# Minibinder mutations at the surface of a Lactobacillus YopX domain protein

Target, a YopX domain-containing protein from Lactobacillus (possibly a single domain): MNDQIKRGVVYNKVVNGRRFVVTRNGFDVSPEERKFYKNLARDWYCGYMQILPSDKEYALLRDDEDDLNGFYESDHIGDIYGIGGITFMGKFKIWPYEGYYLGFDTAHYFSRDVTEEEVIKATLDMEKGLEK

Starting minibinder, 94 residues: GKVTRAEKEAAKLLERLAKEAQAELRRYAEENGMSERSKQRILDLLERIEKNARAVRKGRRPRPVYLFGPEPGDPTLDMEDAFIAVEAILEAMQ

A model of the two together, with the target as the first chain:
Amino acid sequence: MNDQIKRGVVYNKVVNGRRFVVTRNGFDVSPEERKFYKNLARDWYCGYMQILPSDKEYALLRDDEDDLNGFYESDHIGDIYGIGGITFMGKFKIWPYEGYYLGFDTAHYFSRDVTEEEVIKATLDMEKGLEK
Amino acid sequence: GKVTRAEKEAAKLLERLAKEAQAELRRYAEENGMSERSKQRILDLLERIEKNARAVRKGRRPRPVYLFGPEPGDPTLDMEDAFIAVEAILEAMQ
Repeated sequence: MNDQIKRGVVYNKVVNGRRFVVTRNGFDVSPEERKFYKNLARDWYCGYMQILPSDKEYALLRDDEDDLNGFYESDHIGDIYGIGGITFMGKFKIWPYEGYYLGFDTAHYFSRDVTEEEVIKATLDMEKGLEK
Repeated sequence: GKVTRAEKEAAKLLERLAKEAQAELRRYAEENGMSERSKQRILDLLERIEKNARAVRKGRRPRPVYLFGPEPGDPTLDMEDAFIAVEAILEAMQ
């Protein structure tokens, strides 16, 4: 039995043609350093939901993050939150992930105790915020 | 939007705390034999916080600070998170 948590892509599923990806990320932090970072030095997660050309939100996406304020001011995008709000809007170009995604992360103090399972659920729940 | 008076005052305090933390960490590392890698990574974070806070004090709108390094997509700290980080670092040396 191995209790170590694996970094990298920890969830990657296509549901009704839409990809959901969760990554576990971390910085190698020595035991010596850890006391200075406390909960900030833990691994963190990113959750990503693909936005498809058929989604109304597709027209609002850009290749970078330079206007997330404009993103949040859109009436229909404001319902997609993840955990703590969207912190990523962009395109993945590497197979099999090609496409546009919205994402959030858990590297903030308020999300320091969020579990991998909670991130996966929150990522899947982002779909509920899409305008129908 | 312009930087508010409250934001400038908070930034002044954060800049001061980040500077203090850098000085204390250098002393702590020398006294406790802290590795250069560990010391420098924490100093780099504190410097990013200090420089951002200084810019806000001088009138720049607040911007997020990278927690670990300036890689695209890495998490960032807003000013409140930066206060928490600096306080945690200072507390760890007590």

The target site comprised a helical stretch carrying Glu33, Phe36 and Tyr37, strands carrying Trp44, Thr87 and Phe88, a helical patch around Asn69 and Tyr72, and loops bearing Phe27, Asn39, Leu40, His108 and Tyr109. All structures and outcomes here were computed, and none was measured in a laboratory. The starting design, which could not be reliably placed on the target, was the first running best.

## The binder's helices and long loop

In trial 1, I84F was predicted to have little effect on binding. The new ring in the binder's third helix lay against target Leu40, but this hydrophobic contact brought no clear advantage, and the mutation was dropped.

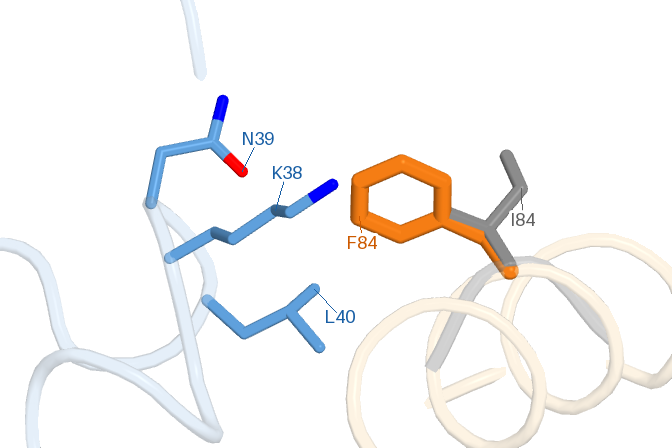
I84F near target Lys38, Asn39 and Leu40, with the old binder laid onto the new pose, the old side chain gray, the new one orange and target residues blue. In every panel, a dashed line is a polar contact in that particular model; the text follows the consensus of the predictions, so the two can differ.

When R41K and P75E were introduced in trial 2, the modelled complex was weaker. Neither design had a dependable pose, so contacts could not explain the result. Both mutations were discarded.

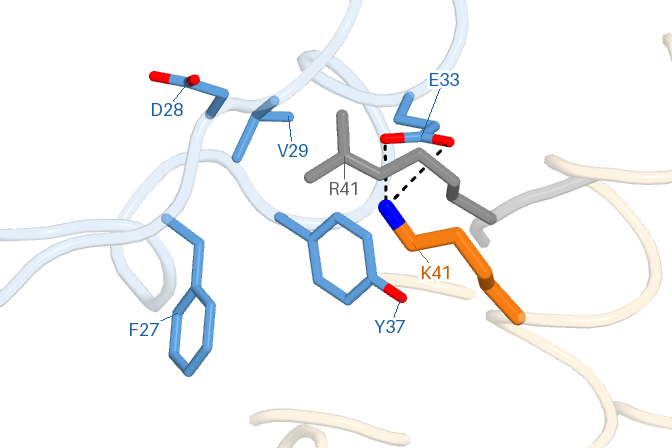
R41K with target Phe27, Glu33 and Tyr37.

With F68N in trial 3, the predicted complex seemed more tightly bound. A defined pose emerged, with Asn68 in the binder's long loop resting against target Phe27. The parent's uncertain placement left it unclear why a smaller, polar residue helped. This design became the running best.

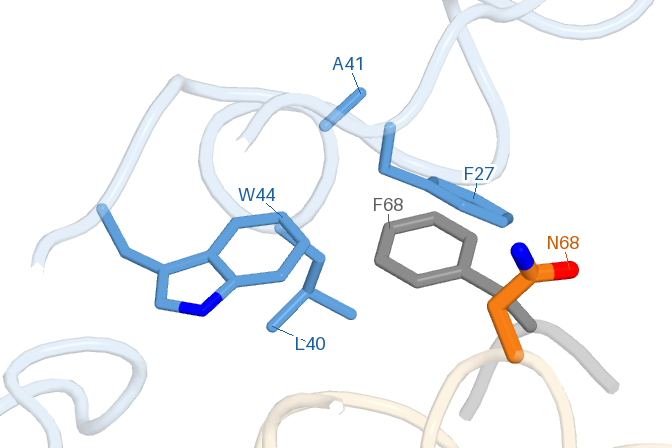
F68N with target Phe27, Leu40 and Trp44.

After L67F and T76V in trial 4, the computed interface was plausibly as stable as before. Binder Phe67 met target Phe27 and Leu40, as leucine had. Binder Val76 only grazed target His108, losing the hydrogen bond made by the threonine's backbone, while binder Gly73 gained one to target Trp44. These changes may have offset each other, and neither mutation was kept.

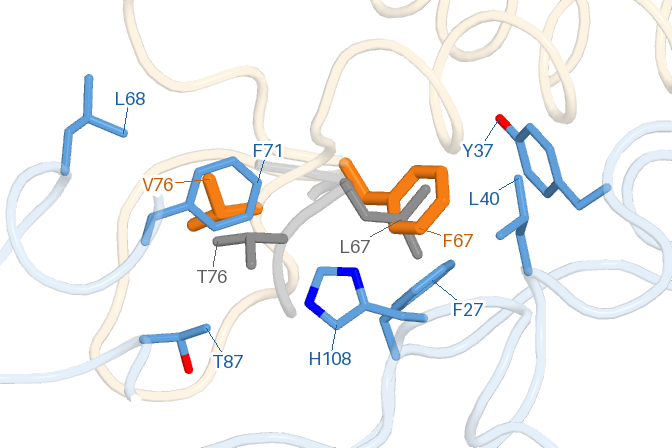
L67F and T76V with target Phe27, Leu40 and His108.

Y28F and P75W, placed in the running best in trial 5, left predicted binding about where it was. Removing the hydroxyl of binder Tyr28 cost a hydrogen bond to target Lys35 but preserved ring contact with Phe36. Binder Trp75 retained proline's contacts with target Trp44 and Ala107, reached Leu40 and hydrogen-bonded to the Ala107 backbone. The broader contact gave no net benefit in this pair, which was set aside.

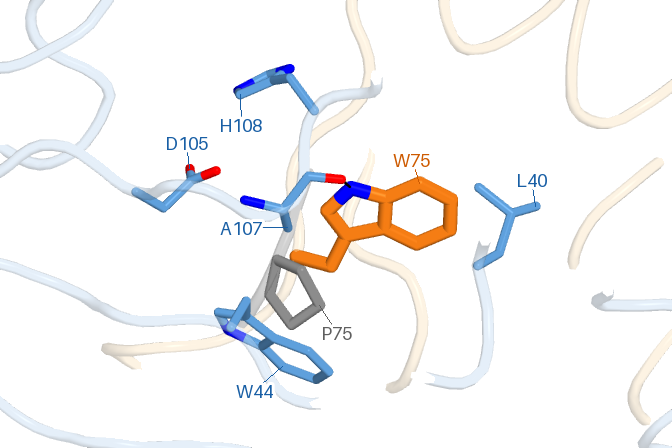
P75W with target Leu40, Trp44 and Ala107.

In trial 6, P75V weakened predicted binding and was rejected. Binder Pro75 had sat against target Trp44 and Ala107, whereas the valine variant had no reliable pose. Hydrophobic character alone was apparently insufficient, although the previous trial suggested that proline was not indispensable.

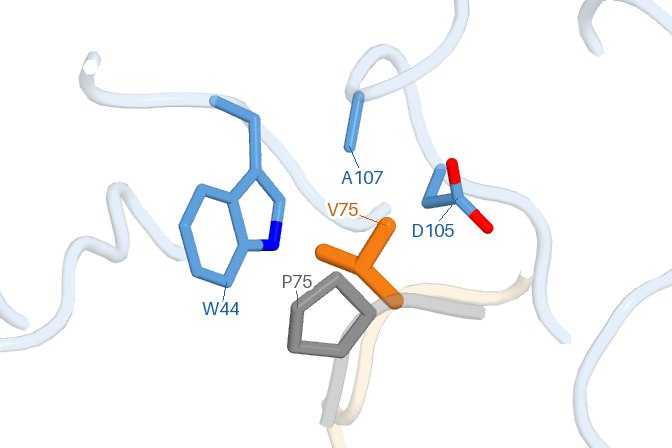
P75V with target Trp44, Asp105 and Ala107.

When M34K and L45E were introduced in trial 7, the modelled complex was far weaker. Binder Met34 had contacted target Phe36, and Leu45 had brushed Tyr37; the variant could no longer be placed with confidence. Charges probably suited this aromatic surface poorly, though their separate effects were unknown. Neither was retained.

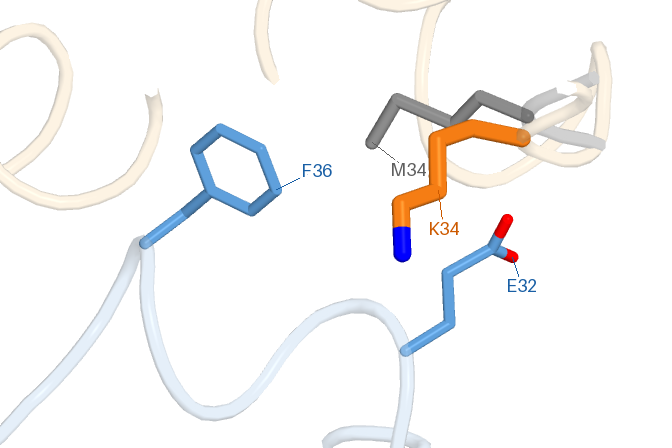
M34K near target Glu32 and Phe36, with the variant laid onto the earlier design's pose.

## Around target Tyr109 and Phe27

With R60K and I84R in trial 8, the predicted complex seemed more tightly bound. Binder position 60 had no persistent target contact before or after, and Arg84 lay against target Tyr109 as isoleucine had. Elsewhere, binder Leu67 reached target Tyr37, and Gly73 formed a backbone hydrogen bond to Trp44. Arginine can pair favorably with an aromatic ring, but neither mutation could be credited alone. Both were carried forward.

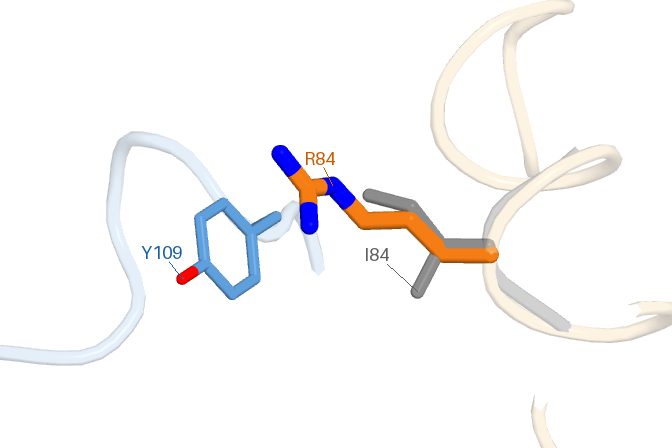
I84R with target Tyr109.

After N68F in trial 9, the computed interface was plausibly more stable. The restored phenylalanine contacted target Phe27, as asparagine had, presumably offering a better nonpolar match. Binder Pro64 and Thr76 gained contact with target Thr87, and Pro72 with Phe92, although binder Ser38 and Arg41 lost some contacts. The reversion was kept. Its contrast with trial 3 suggested that the preference at position 68 depended on the surrounding sequence.

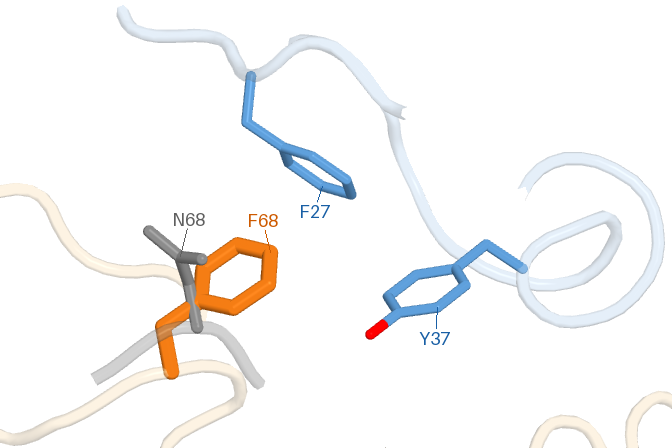
N68F with target Phe27 and Tyr37.

Y66K and R84Y, placed in the running best in trial 10, shifted predicted binding very unfavorably. Binder Lys66 traded tyrosine's hydrogen bond to the target Thr87 backbone for a salt bridge with Glu65. Binder Tyr84 kept target Tyr109 and reached Leu40 but lost Asn39. The pose moved, and binder Arg63 and Pro64 lost contacts with target Asn69, Tyr72 and Thr87. The new interactions apparently could not compensate, and the pair was discarded.

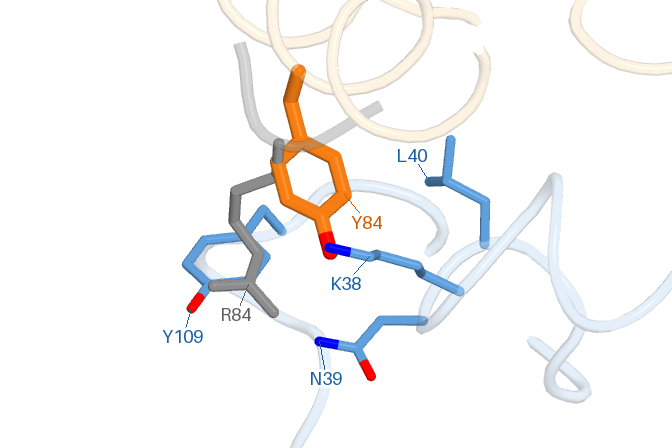
R84Y with target Asn39, Leu40 and Tyr109.

In trial 11, F68Y was predicted to weaken binding. Binder Tyr68 extended beyond target Phe27 to Ile5, Tyr37 and Trp44 and hydrogen-bonded to the Ala41 backbone. However, binder Arg63, Pro64 and Leu67 lost their respective contacts with target Asn69, Thr87 and Phe27. Accommodating the hydroxyl may have pulled the loop away from these partners, and phenylalanine stayed.

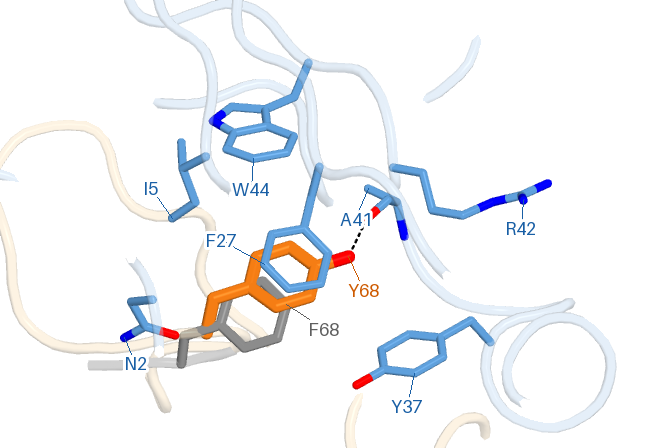
F68Y with target Ile5, Phe27, Tyr37, Ala41 and Trp44.

## The target's strands and Phe36 patch

When R41K and P72L were introduced in trial 12, the modelled complex was much weaker. Binder Lys41 preserved the salt bridge to target Glu33 and added a hydrogen bond to the Asp28 backbone. Binder Leu72 kept target Phe92 but exchanged Phe88 for Tyr48, while binder Arg84 lost Asn39. Removing proline may have loosened the loop, but R41K had also appeared in an unfavorable pair earlier, so the cause remained open. Both were dropped.

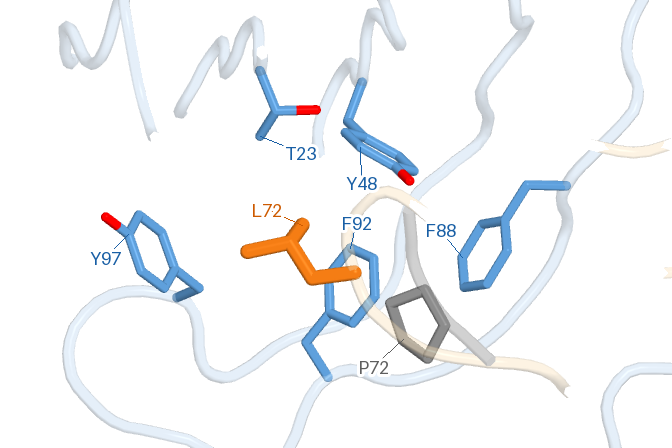
P72L with target Tyr48, Phe88 and Phe92.

With I42Q and P75Y in trial 13, the predicted complex seemed far more loosely bound. Binder Ile42 had rested against target Phe36 and Tyr37, and Pro75 against Trp44; the variant lacked a dependable pose. Since bulky tryptophan had been tolerated at position 75 in an earlier design, polar glutamine was a plausible but unproven cause. The pair was rejected.

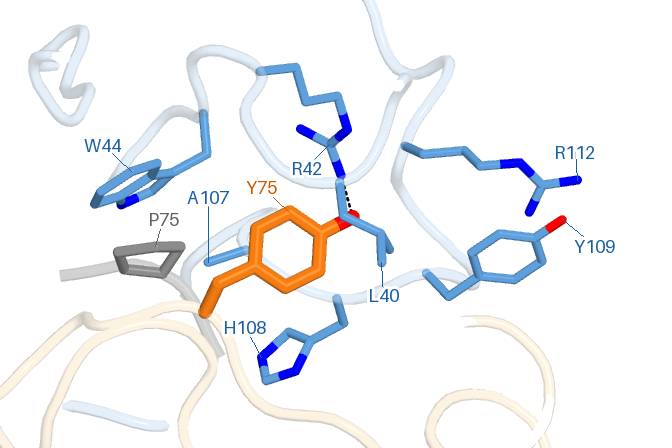
P75Y with target Leu40, Trp44 and Ala107.

After F68N and A88D in trial 14, the computed interface was plausibly much less stable. Binder Asn68 made only marginal contact with target Phe27. Binder Asp88 stayed against target Lys38 and replaced alanine's packing against Asn39 with hydrogen bonds, but binder Arg84 lost Asn39 and Pro64 lost Thr87. Undoing the gain of trial 9 probably contributed, leaving the aspartate's effect uncertain. Neither mutation was kept.

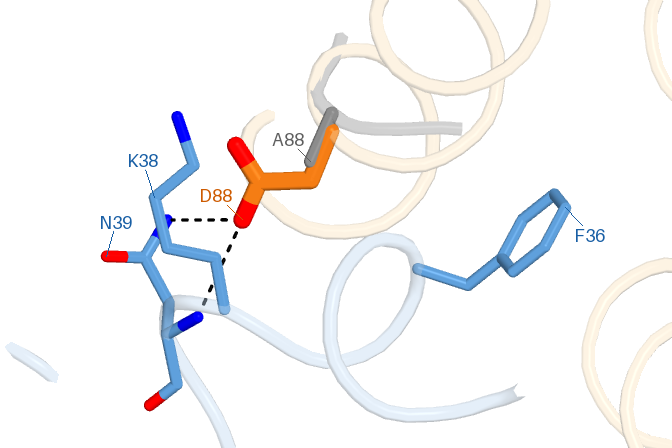
A88D with target Phe36, Lys38 and Asn39.

D74P, placed in the running best in trial 15, shifted predicted binding sharply for the worse. Binder Asp74 had only skimmed target Trp44 and Asp105, whereas proline settled against Cys46, Phe88 and Asp105. Binder Arg63 and Pro64 again lost contacts with target Asn69, Tyr72 and Thr87. Proline's restricted backbone may have distorted the loop, and the mutation was discarded.

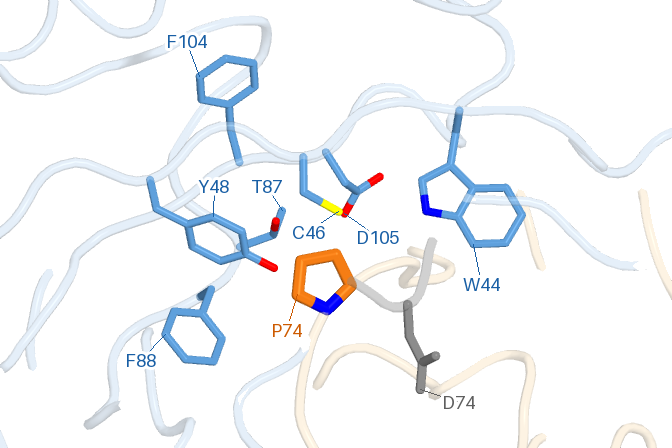
D74P with target Cys46, Phe88 and Asp105.

In trial 16, L25M and D74Q improved predicted binding. Binder Met25 made fuller contact with target Phe36 than leucine had. Binder Gln74 lightly touched target Trp44 and Asp105, as aspartate had, and also Cys46, while binder Arg84 lost its packing against Asn39. Methionine's reach or the removal of a negative charge near target Asp105 could explain the gain. Both mutations entered the running best.

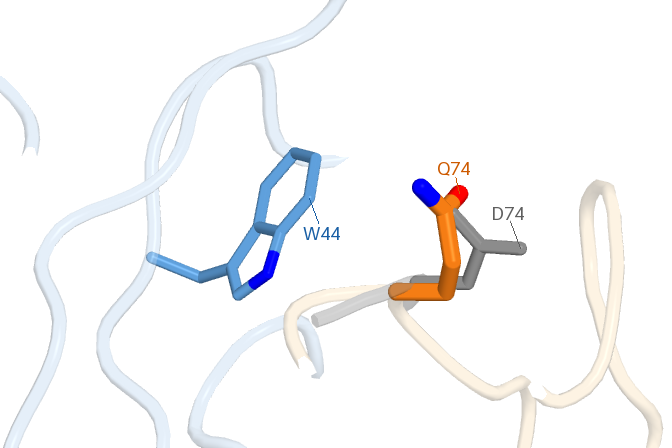
D74Q with target Trp44.

When F68N and A92G were introduced in trial 17, the modelled complex was far weaker. Binder Asn68 scarcely reached target Phe27 and lost Tyr37. Binder Gly92 made a backbone hydrogen bond to target Lys35 but gave up alanine's packing against Lys35 and Phe36, while binder Arg84 and Ala88 lost contacts with Asn39. Reduced nonpolar contact and glycine's low helix propensity may both have mattered. The pair was dropped.

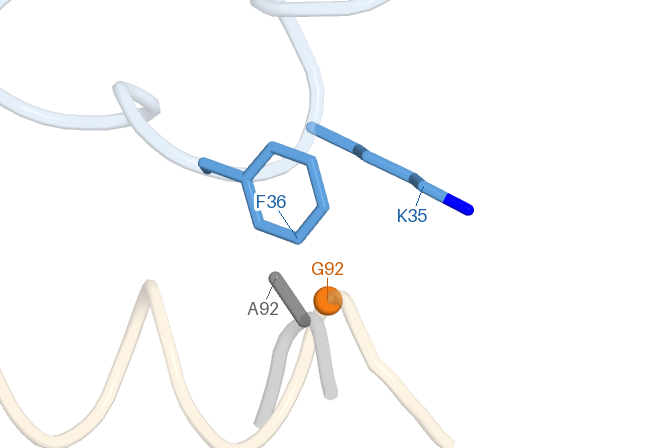
A92G with target Lys35 and Phe36.

## What the target favors

The best design came from trial 16 and differed from the start by L25M, R60K, D74Q and I84R. It had a confidently modelled interface and far better predicted binding.

Final sequence: GKVTRAEKEAAKLLERLAKEAQAEMRRYAEENGMSERSKQRILDLLERIEKNARAVRKGKRPRPVYLFGPEPGQPTLDMEDAFRAVEAILEAMQ

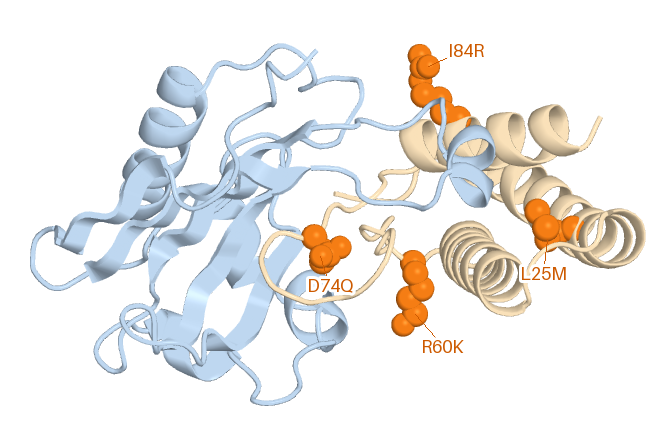
The final complex, with the target pale blue, the binder pale orange and side chains that differ from the start as orange spheres.

The predictions favored nonpolar coverage of the target's aromatic residues. Binder Met25, Tyr28, Met34, Ile42, Ile89 and Ala92 surrounded target Phe36, while binder Leu67 and Phe68 covered Phe27 and Tyr37. With Lys60 and Arg84 present, phenylalanine was preferred at position 68 over asparagine or tyrosine. Binder Pro72 met target Phe88 and Phe92, and Pro75 met Trp44.

Polar and charged residues complemented these contacts. Binder Arg41, Lys60, Arg61 and Glu91 formed modelled salt bridges with target Glu33, Glu73, Asp75 and Lys38, respectively. Binder Arg84 lay against target Tyr109, Thr76 hydrogen-bonded to Asp105 and His108, and neutral Gln74 sat near Asp105.

The predictions argued against proline at binder position 74, valine at 75 and, on the evidence of paired mutations only, polar or charged replacements at 34, 42 and 45. Added local contacts repeatedly failed to help when binder Arg63 and Pro64 lost their hold on target Asn69 and Thr87, so the models favored preserving the fit of the whole loop.